The target is the plasmid stabilization system protein ParE.

Target sequence: MNYRIELAATAKADIRETTRWLRDEASQAVADRWLAGLDKAMATLASCPLLCPVAAENDKFDVEIRELLHGRKKNKYRIIFTIRDDQVFILYVRHVVRDEIEPETAP

Starting nanobody, numbered sequentially along the chain: EVQLQASGGGLVQPGGSLRLSCAASGIIFSILDTSWYRQAPGKQREVVATITDGGRTNYQDSVEGRFTISRDMAKNTVYLQMNSLKPEDTAVYFCNALVLGAGVGDYWGQGTQVTVSS

Co-folded model of the target and the binder:
């Protein structure tokens, strides 16, 4: 059975900030490609989210969190999510060189 | 597939008001935010106001208190209420939507001219 994909407010904020940063600092074309690739990557979680490893910060959260890496080289992002019943909740989309994720940053 | 149609521009005197509309058409699954941008002649396009899917708003400092962005979810339309207009507000105004899901992309409408002249 496929999982339903939901975006948390924190993940939506991450996506908006990154998309705008790429548009402003690189180009509209770069931002468009990143957004399309991210959407496709998130869609893969509908079928096999349990194949993704548990995130390193898992012990800091009240729920199990997992990560999907997206992108390559210096444009790699962590898609941080949790699974509840038939749903995948995407919590964060963060560049891999950022500091560890803390639970209090979720709205 | 997603198309944005901006309207409501025109010529107005300083201190006047205009209401811009941005109507979205096509199959729209998930809009993360909608923004109004403007571009004066010889200048770069700049963001004026943004409204998120959760309803949070953000404004450029020069328009805060004078402009109000709002959204009618049933009509898939975003509005920019522009009050106390000044000559420096003269520009072509563009709407923009950031969409995920079906029809993913960063979409732009055609511009609508706003001219504030005494």
């Amino acid at each position: 059975m496929n999982y339903r994909i939901e975006l948390a407010a924190t993940a939506k904020a991450d996506i908006r900030e990154t998309t705008r940063w790429l548009r402003d600092e690189a180009s509209q074309a770069v931002a468009d490609r990143w957004l399309a690739g991210l959407d496709k990557a998130m869609a893969t979680l509908a079928s096999c989210p349990l194949l993704c490893p548990v995130a390193a910060e898992n012990d800091k959260f009240d729920v199990e969190i997992r990560e999907l890496l997206h992108g390559r080289k210096k444009n790699k992002y962590r898609i941080i999510f949790t699974i509840r019943d038939d749903q995948v909740f995407i919590l964060y989309v963060r560049h891999v060189v950022r500091d560890e994720i803390e639970p209090e940053t979720a709205p | 597939e997603v198309q944005l149609q901006a309207s409501g521009g025109g010529l107005v005197q300083p201190g006047g008001s205009l209401r811009l509309s941005c109507a979205a058409s096509g199959i729209i699954f998930s809009i993360l935010d909608t923004s109004w941008y403007r571009q004066a002649p010889g200048k770069q396009r700049e963001v004026v106001a943004t409204i998120t899917d959760g309803g949070r708003t953000n404004y450029q400092d020069s328009v805060e208190g004078r402009f109000t962005i709002s959204r009618d979810m049933a009509k898939n339309t975003v509005y920019l209420q522009m009050n106390s207009l000044k000559p420096e507000d003269t520009a072509v105004y563009f709407c923009n939507a950031l969409v995920l899901g079906a029809g993913v992309g960063d979409y732009w409408g055609q511009g609508t001219q706003v001219t504030v002249s005494s």

All structures and outcomes here are computed rather than measured, so read every effect on binding as a prediction.

## Variant 1: N96D

What happens when N96D puts a negative charge in the binder's CDR3?

Result: The variant underperforms the starting design in silico. N96 only grazes the target's R23, and although aspartate could in principle pair with arginine, the model finds no reliable pose.

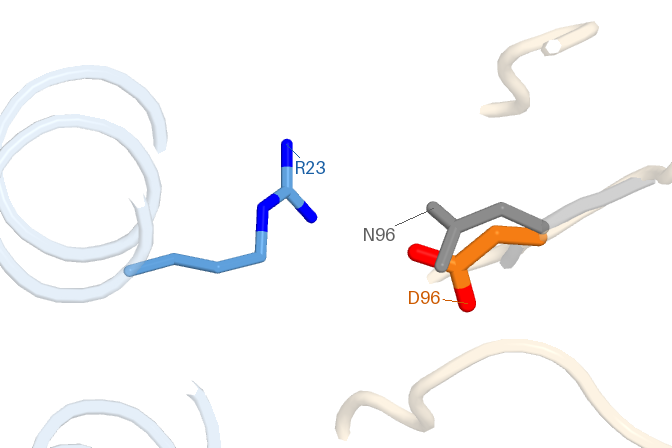
N96D laid onto the earlier design's pose near target R23, with the old side chain gray, the new one orange and target residues blue. These views use one predicted model apiece and draw its polar contacts as dashes; the text follows the consensus of the predictions, so the two can differ.

## Variant 2: V104K/G105Y

How does CDR3 respond to V104K/G105Y?

Result: Binding is less likely, by the model. V104 rested against target L35 and D39, while G105 brushed L35. With both enlarged, the pose becomes uncertain, and neither edit can be singled out.

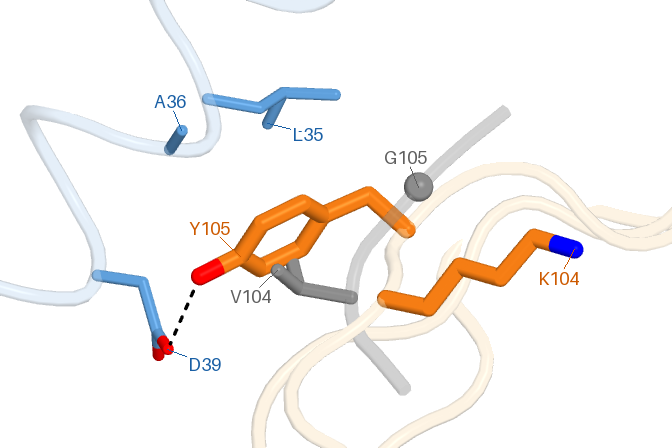
V104K/G105Y with target L35, A36 and D39.

## Variant 3: D106N

What does D106N, a swap from acid to amide in CDR3, do?

Result: It ranks far lower. D106 formed a salt bridge with target R23 and a hydrogen bond with Q28, despite the like-charged D32 nearby. Asparagine keeps the shape but yields no dependable pose, suggesting that the charge matters.

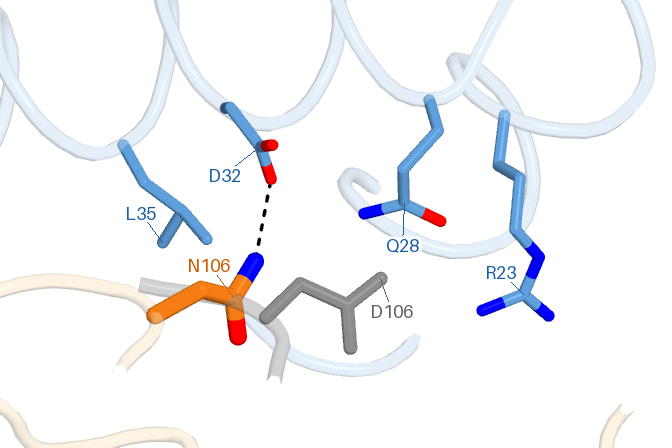
D106N with target R23, Q28, D32 and L35.

## Variant 4: S35E

How does a longer, charged side chain fare in CDR1, with S35E?

Result: This variant far outperforms the start in silico and becomes the best design so far. Serine offered a hydrogen bond to target R20. Glutamate lies against R16 and forms salt bridges with both R16 and R20, neighbors on one face of a helix, which probably explains the gain. The binder's V47 also picks up contact with R20, and its N96 a hydrogen bond to R16.

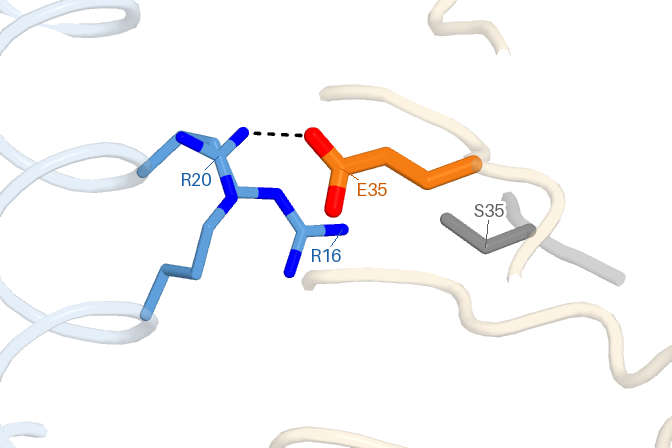
S35E with target R16 and R20.

## Variant 5: L98W

With S35E in place, what does L98W do in CDR3?

Result: The model rates binding far less likely. L98 nestled among target I15, R16, T19 and L35. Tryptophan may be too bulky for that space, and no convincing pose emerges.

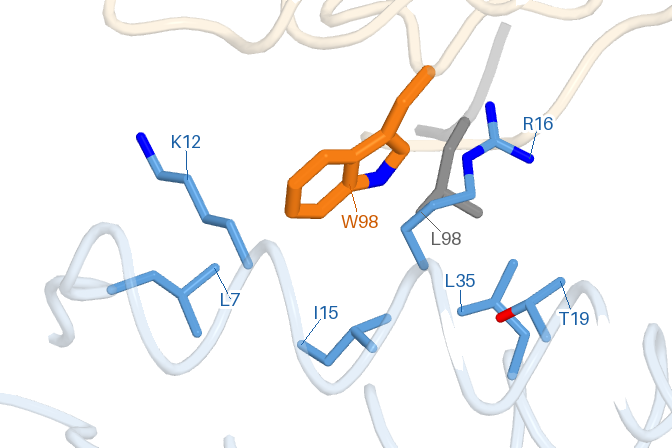
L98W laid onto the earlier design's pose, with target I15, R16, T19 and L35.

## Variant 6: D53K

What follows from reversing a CDR2 charge with D53K?

Result: The ranking drops sharply. A salt bridge with target K12 gives way to two positive charges side by side, which should repel. The binder's L32 also loses K12, and its D33 loses R16.

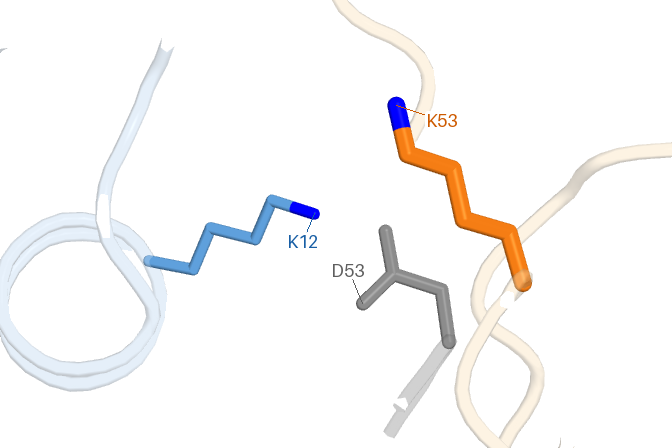
D53K with target K12.

## Variant 7: D33N

How does neutralizing a CDR1 acid with D33N play out?

Result: It underperforms the best design so far in silico. Asparagine still lies against target R16, but a hydrogen bond, probably a weaker link, replaces the salt bridge. The binder's L100 also loses contact with target D39.

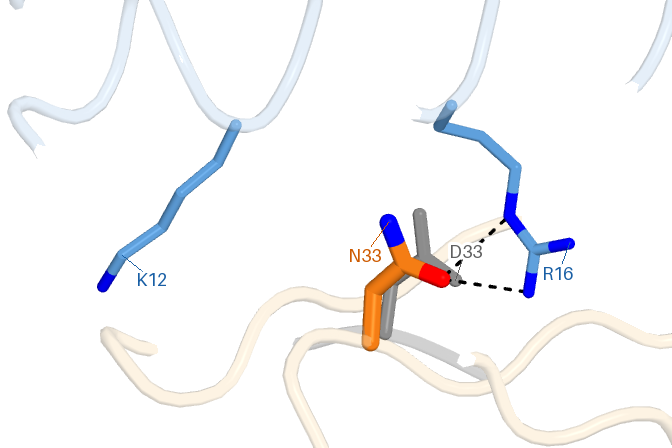
D33N with target K12 and R16.

## Variant 8: L98V

What about a smaller hydrophobic residue in CDR3, with L98V?

Result: This variant ranks far lower, and the model cannot place it reliably. Valine is a carbon short of leucine and may not span the patch formed by target I15, R16, T19 and L35.

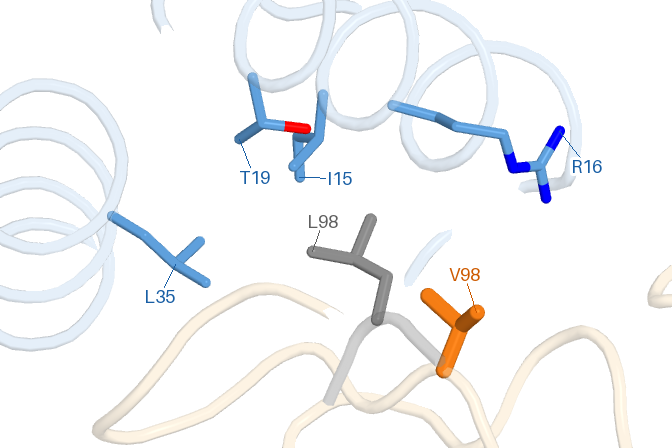
L98V with target I15, R16, T19 and L35.

## Variant 9: N96S/L98I

How do the CDR3 edits N96S/L98I work together?

Result: By the model, the pair is much less likely to bind. N96 hydrogen-bonded to target R16, with L98 filling the adjacent patch. The variant has no trustworthy pose, and either edit could be responsible.

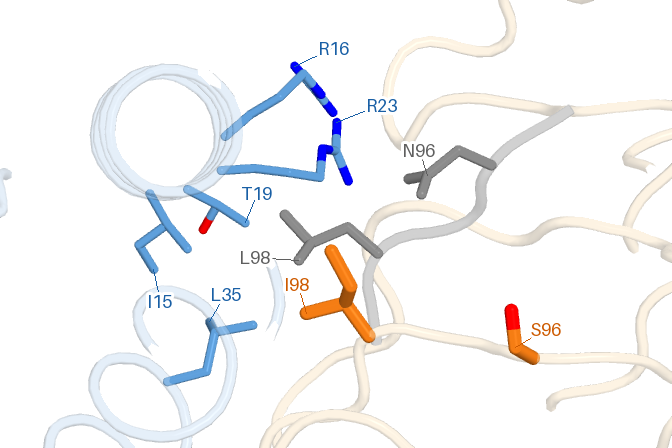
N96S/L98I with target I15, R16, T19, R23 and L35.

## Variant 10: D33T

What does a small hydroxyl side chain do in CDR1, with D33T?

Result: It ranks lower. Threonine touches target R16 without a salt bridge, and the binder's D53 fits less closely against target K12. Like D33N, this points to a role for the negative charge.

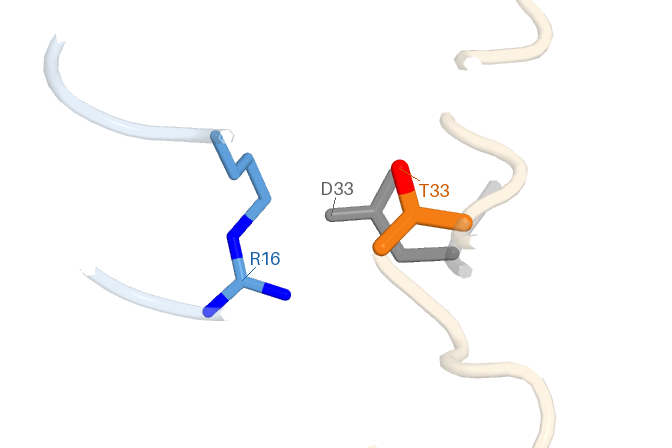
D33T with target R16.

## Variant 11: R56L/D106K

What comes of R56L/D106K, in CDR2 and CDR3 respectively?

Result: The variant underperforms badly in silico and has no settled pose. R56 only skimmed target A9, whereas D106 formed salt bridges with R16 and R23. Lysine facing those arginines is the likelier cause, though the edits are not tested separately.

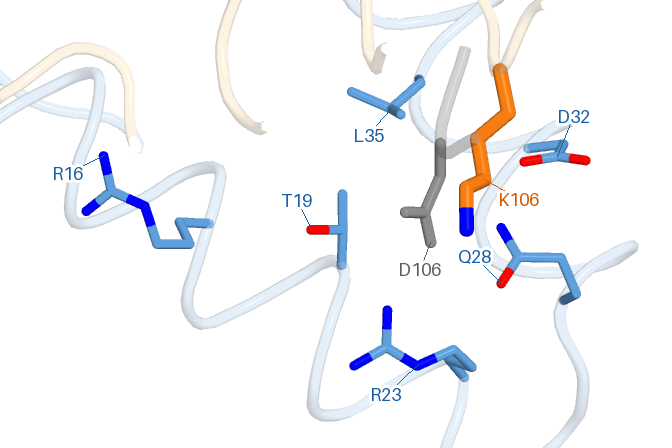
D106K with target R16, T19, R23, Q28, D32 and L35.

## Variant 12: L100F

How does an aromatic ring fare in CDR3, with L100F?

Result: Predicted binding becomes far less likely. Leucine leaned on target L35 and D39, while phenylalanine reaches L7, I15, L35, L38 and M42. However, the binder's G101 loses its backbone hydrogen bond to target D39, and L98 loses target T19. The broader hydrophobic contact may come at the cost of the loop's fit.

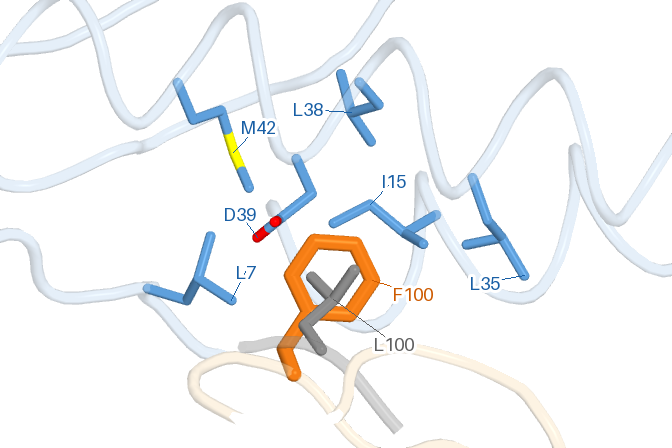
L100F with target L7, I15, L35, L38, D39 and M42.

## Variant 13: L32I

What does moving a side-chain branch in CDR1, with L32I, do?

Result: It ranks higher and is carried forward alongside S35E. Both isomers sit against target K12, while the binder's L98 loses target T19 and its L100 loses D39. These contacts do not explain the improvement.

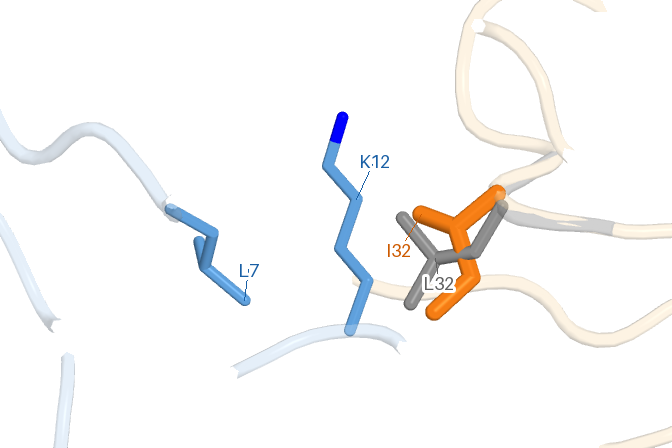
L32I with target L7 and K12.

## Variant 14: D106W

How does CDR3 take to D106W?

Result: The variant falls far below the best design so far in the ranking. Tryptophan contacts target T19 and R23 and hydrogen-bonds to T19, but gives up aspartate's salt bridge to R23 and hydrogen bond to Q28. The pose shifts: the binder's D33 and E35 lose their salt bridges to R16 and form new ones with R20 and R23, respectively. An acid at 106 may help hold the binder in register.

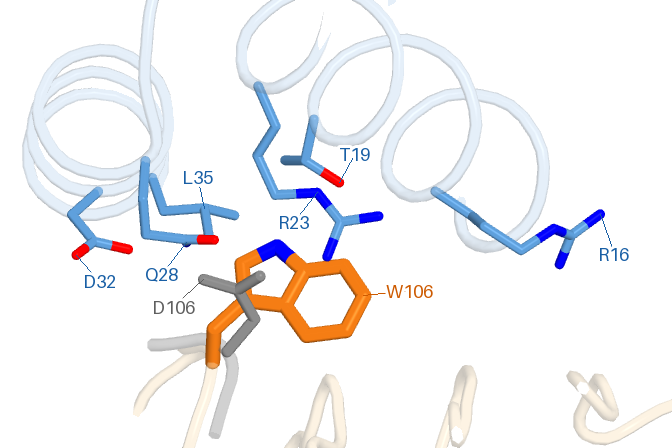
D106W with target R16, T19, R23, Q28, D32 and L35.

## Variant 15: L98I/D106E

What do the conservative CDR3 edits L98I/D106E do?

Result: Together they outperform the best design so far in silico, and both are kept. Glutamate reaches further than aspartate, keeping target R23 and Q28 while adding a salt bridge to R16, contact with T19, and backbone hydrogen bonds with Q28 and D32. I98 holds R16 and L35 and trades I15 for T19. The binder's I32 gains target I15, while its L100 loses I15 and L35. The new polar contacts are a plausible explanation, but neither edit is tested alone.

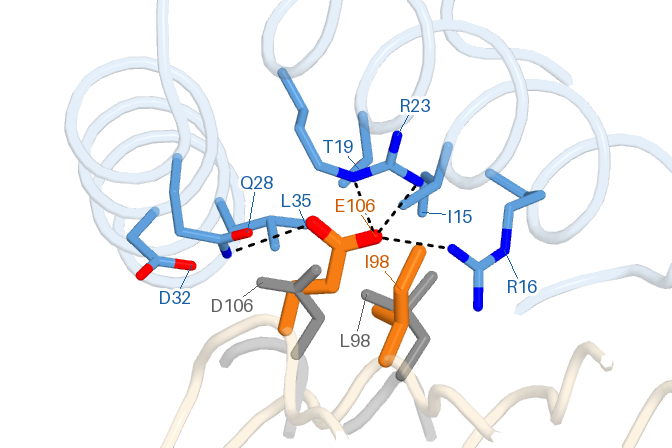
L98I/D106E with target I15, R16, T19, R23, Q28, D32 and L35.

## Variant 16: G105R

What happens when G105R gives a CDR3 glycine a long, basic side chain?

Result: The model considers binding much less likely. Glycine brushed target D32 and L35, and arginine only brushes L35, forming no salt bridge. The binder's V104 trades target A36 for L38 and a backbone hydrogen bond to D39, while G101 loses its own bond to D39 and I98 trades L35 for I15. The loop may depend on glycine's small size or flexibility.

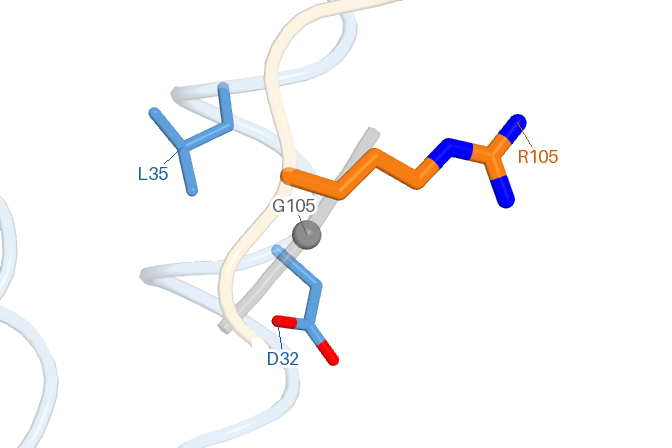
G105R with target D32 and L35.

## Variant 17: I32D

How does another acid fare in CDR1, with I32D?

Result: It ranks much lower. Isoleucine rested on target K12 and I15, but aspartate makes no lasting contact, even with the lysine. The binder's E106 also loses its salt bridge to target R16. This spot seems to suit a nonpolar group that can lie along the lysine's carbon chain.

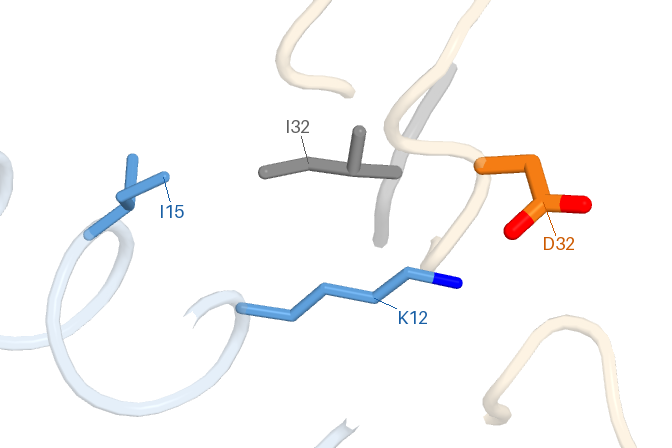
I32D with target K12 and I15.

## Variant 18: N96L

What does a hydrophobic residue do in CDR3, with N96L?

Result: It underperforms by a wide margin in silico. Leucine cannot make asparagine's hydrogen bond to target R16 and only grazes R23. Binder contacts rearrange: I32 loses K12, D33 no longer lies against R16, and E35 loses its R16 salt bridge. New contacts from the binder's Y37, T50 and T52 apparently do not compensate.

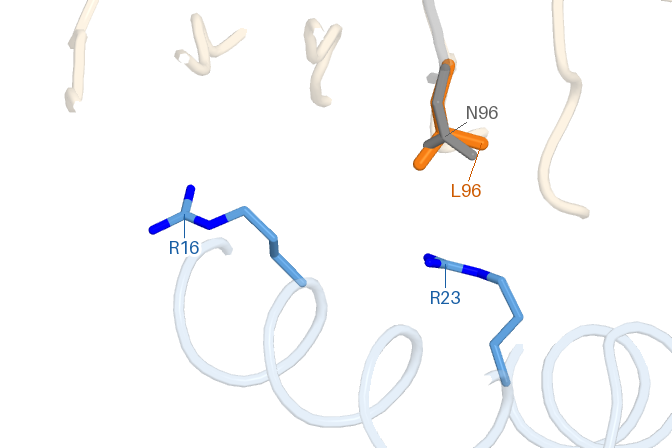
N96L with target R16 and R23.

## The final design

The best design overall carries L32I/S35E/L98I/D106E. It ranks far above the start and has a confidently predicted interface.

Final sequence: EVQLQASGGGLVQPGGSLRLSCAASGIIFSIIDTEWYRQAPGKQREVVATITDGGRTNYQDSVEGRFTISRDMAKNTVYLQMNSLKPEDTAVYFCNAIVLGAGVGEYWGQGTQVTVSS

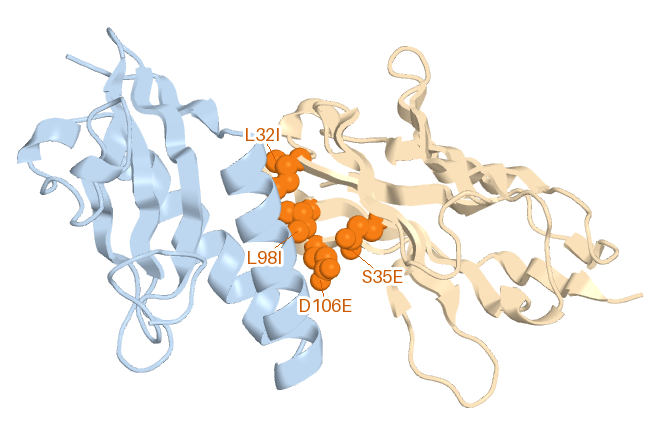
The whole final complex, with the target pale blue, the binder pale orange and the side chains that differ from the start as orange spheres.

## What ParE wants from a binder

The predictions favor acids facing the target's basic helix. Binder D53 pairs with K12, D33 with R16, E35 with R16 and R20, and E106 with R16 and R23. Every variant that removes one of these charges ranks lower. Neutral polar partners complete the network: binder N96 hydrogen-bonds to R16, Y37 to R23, and W108 to Q28.

Beside those charges, the model favors medium-sized aliphatic side chains. Binder I32 covers target K12 and I15, while position 98 meets R16, T19 and L35, with leucine or, alongside E106, isoleucine. In the same loop, V104 rests on target L35 and A36, and G101 makes a backbone hydrogen bond to D39.

The predictions argue against lysine opposite the basic helix, large aromatics at binder positions 98, 100 and 106, valine at 98, and enlarging G105. Extra acids are no general recipe either: aspartate ranks lower at both 32 and 96, so negative charge appears to help only where it is placed to pair with the target.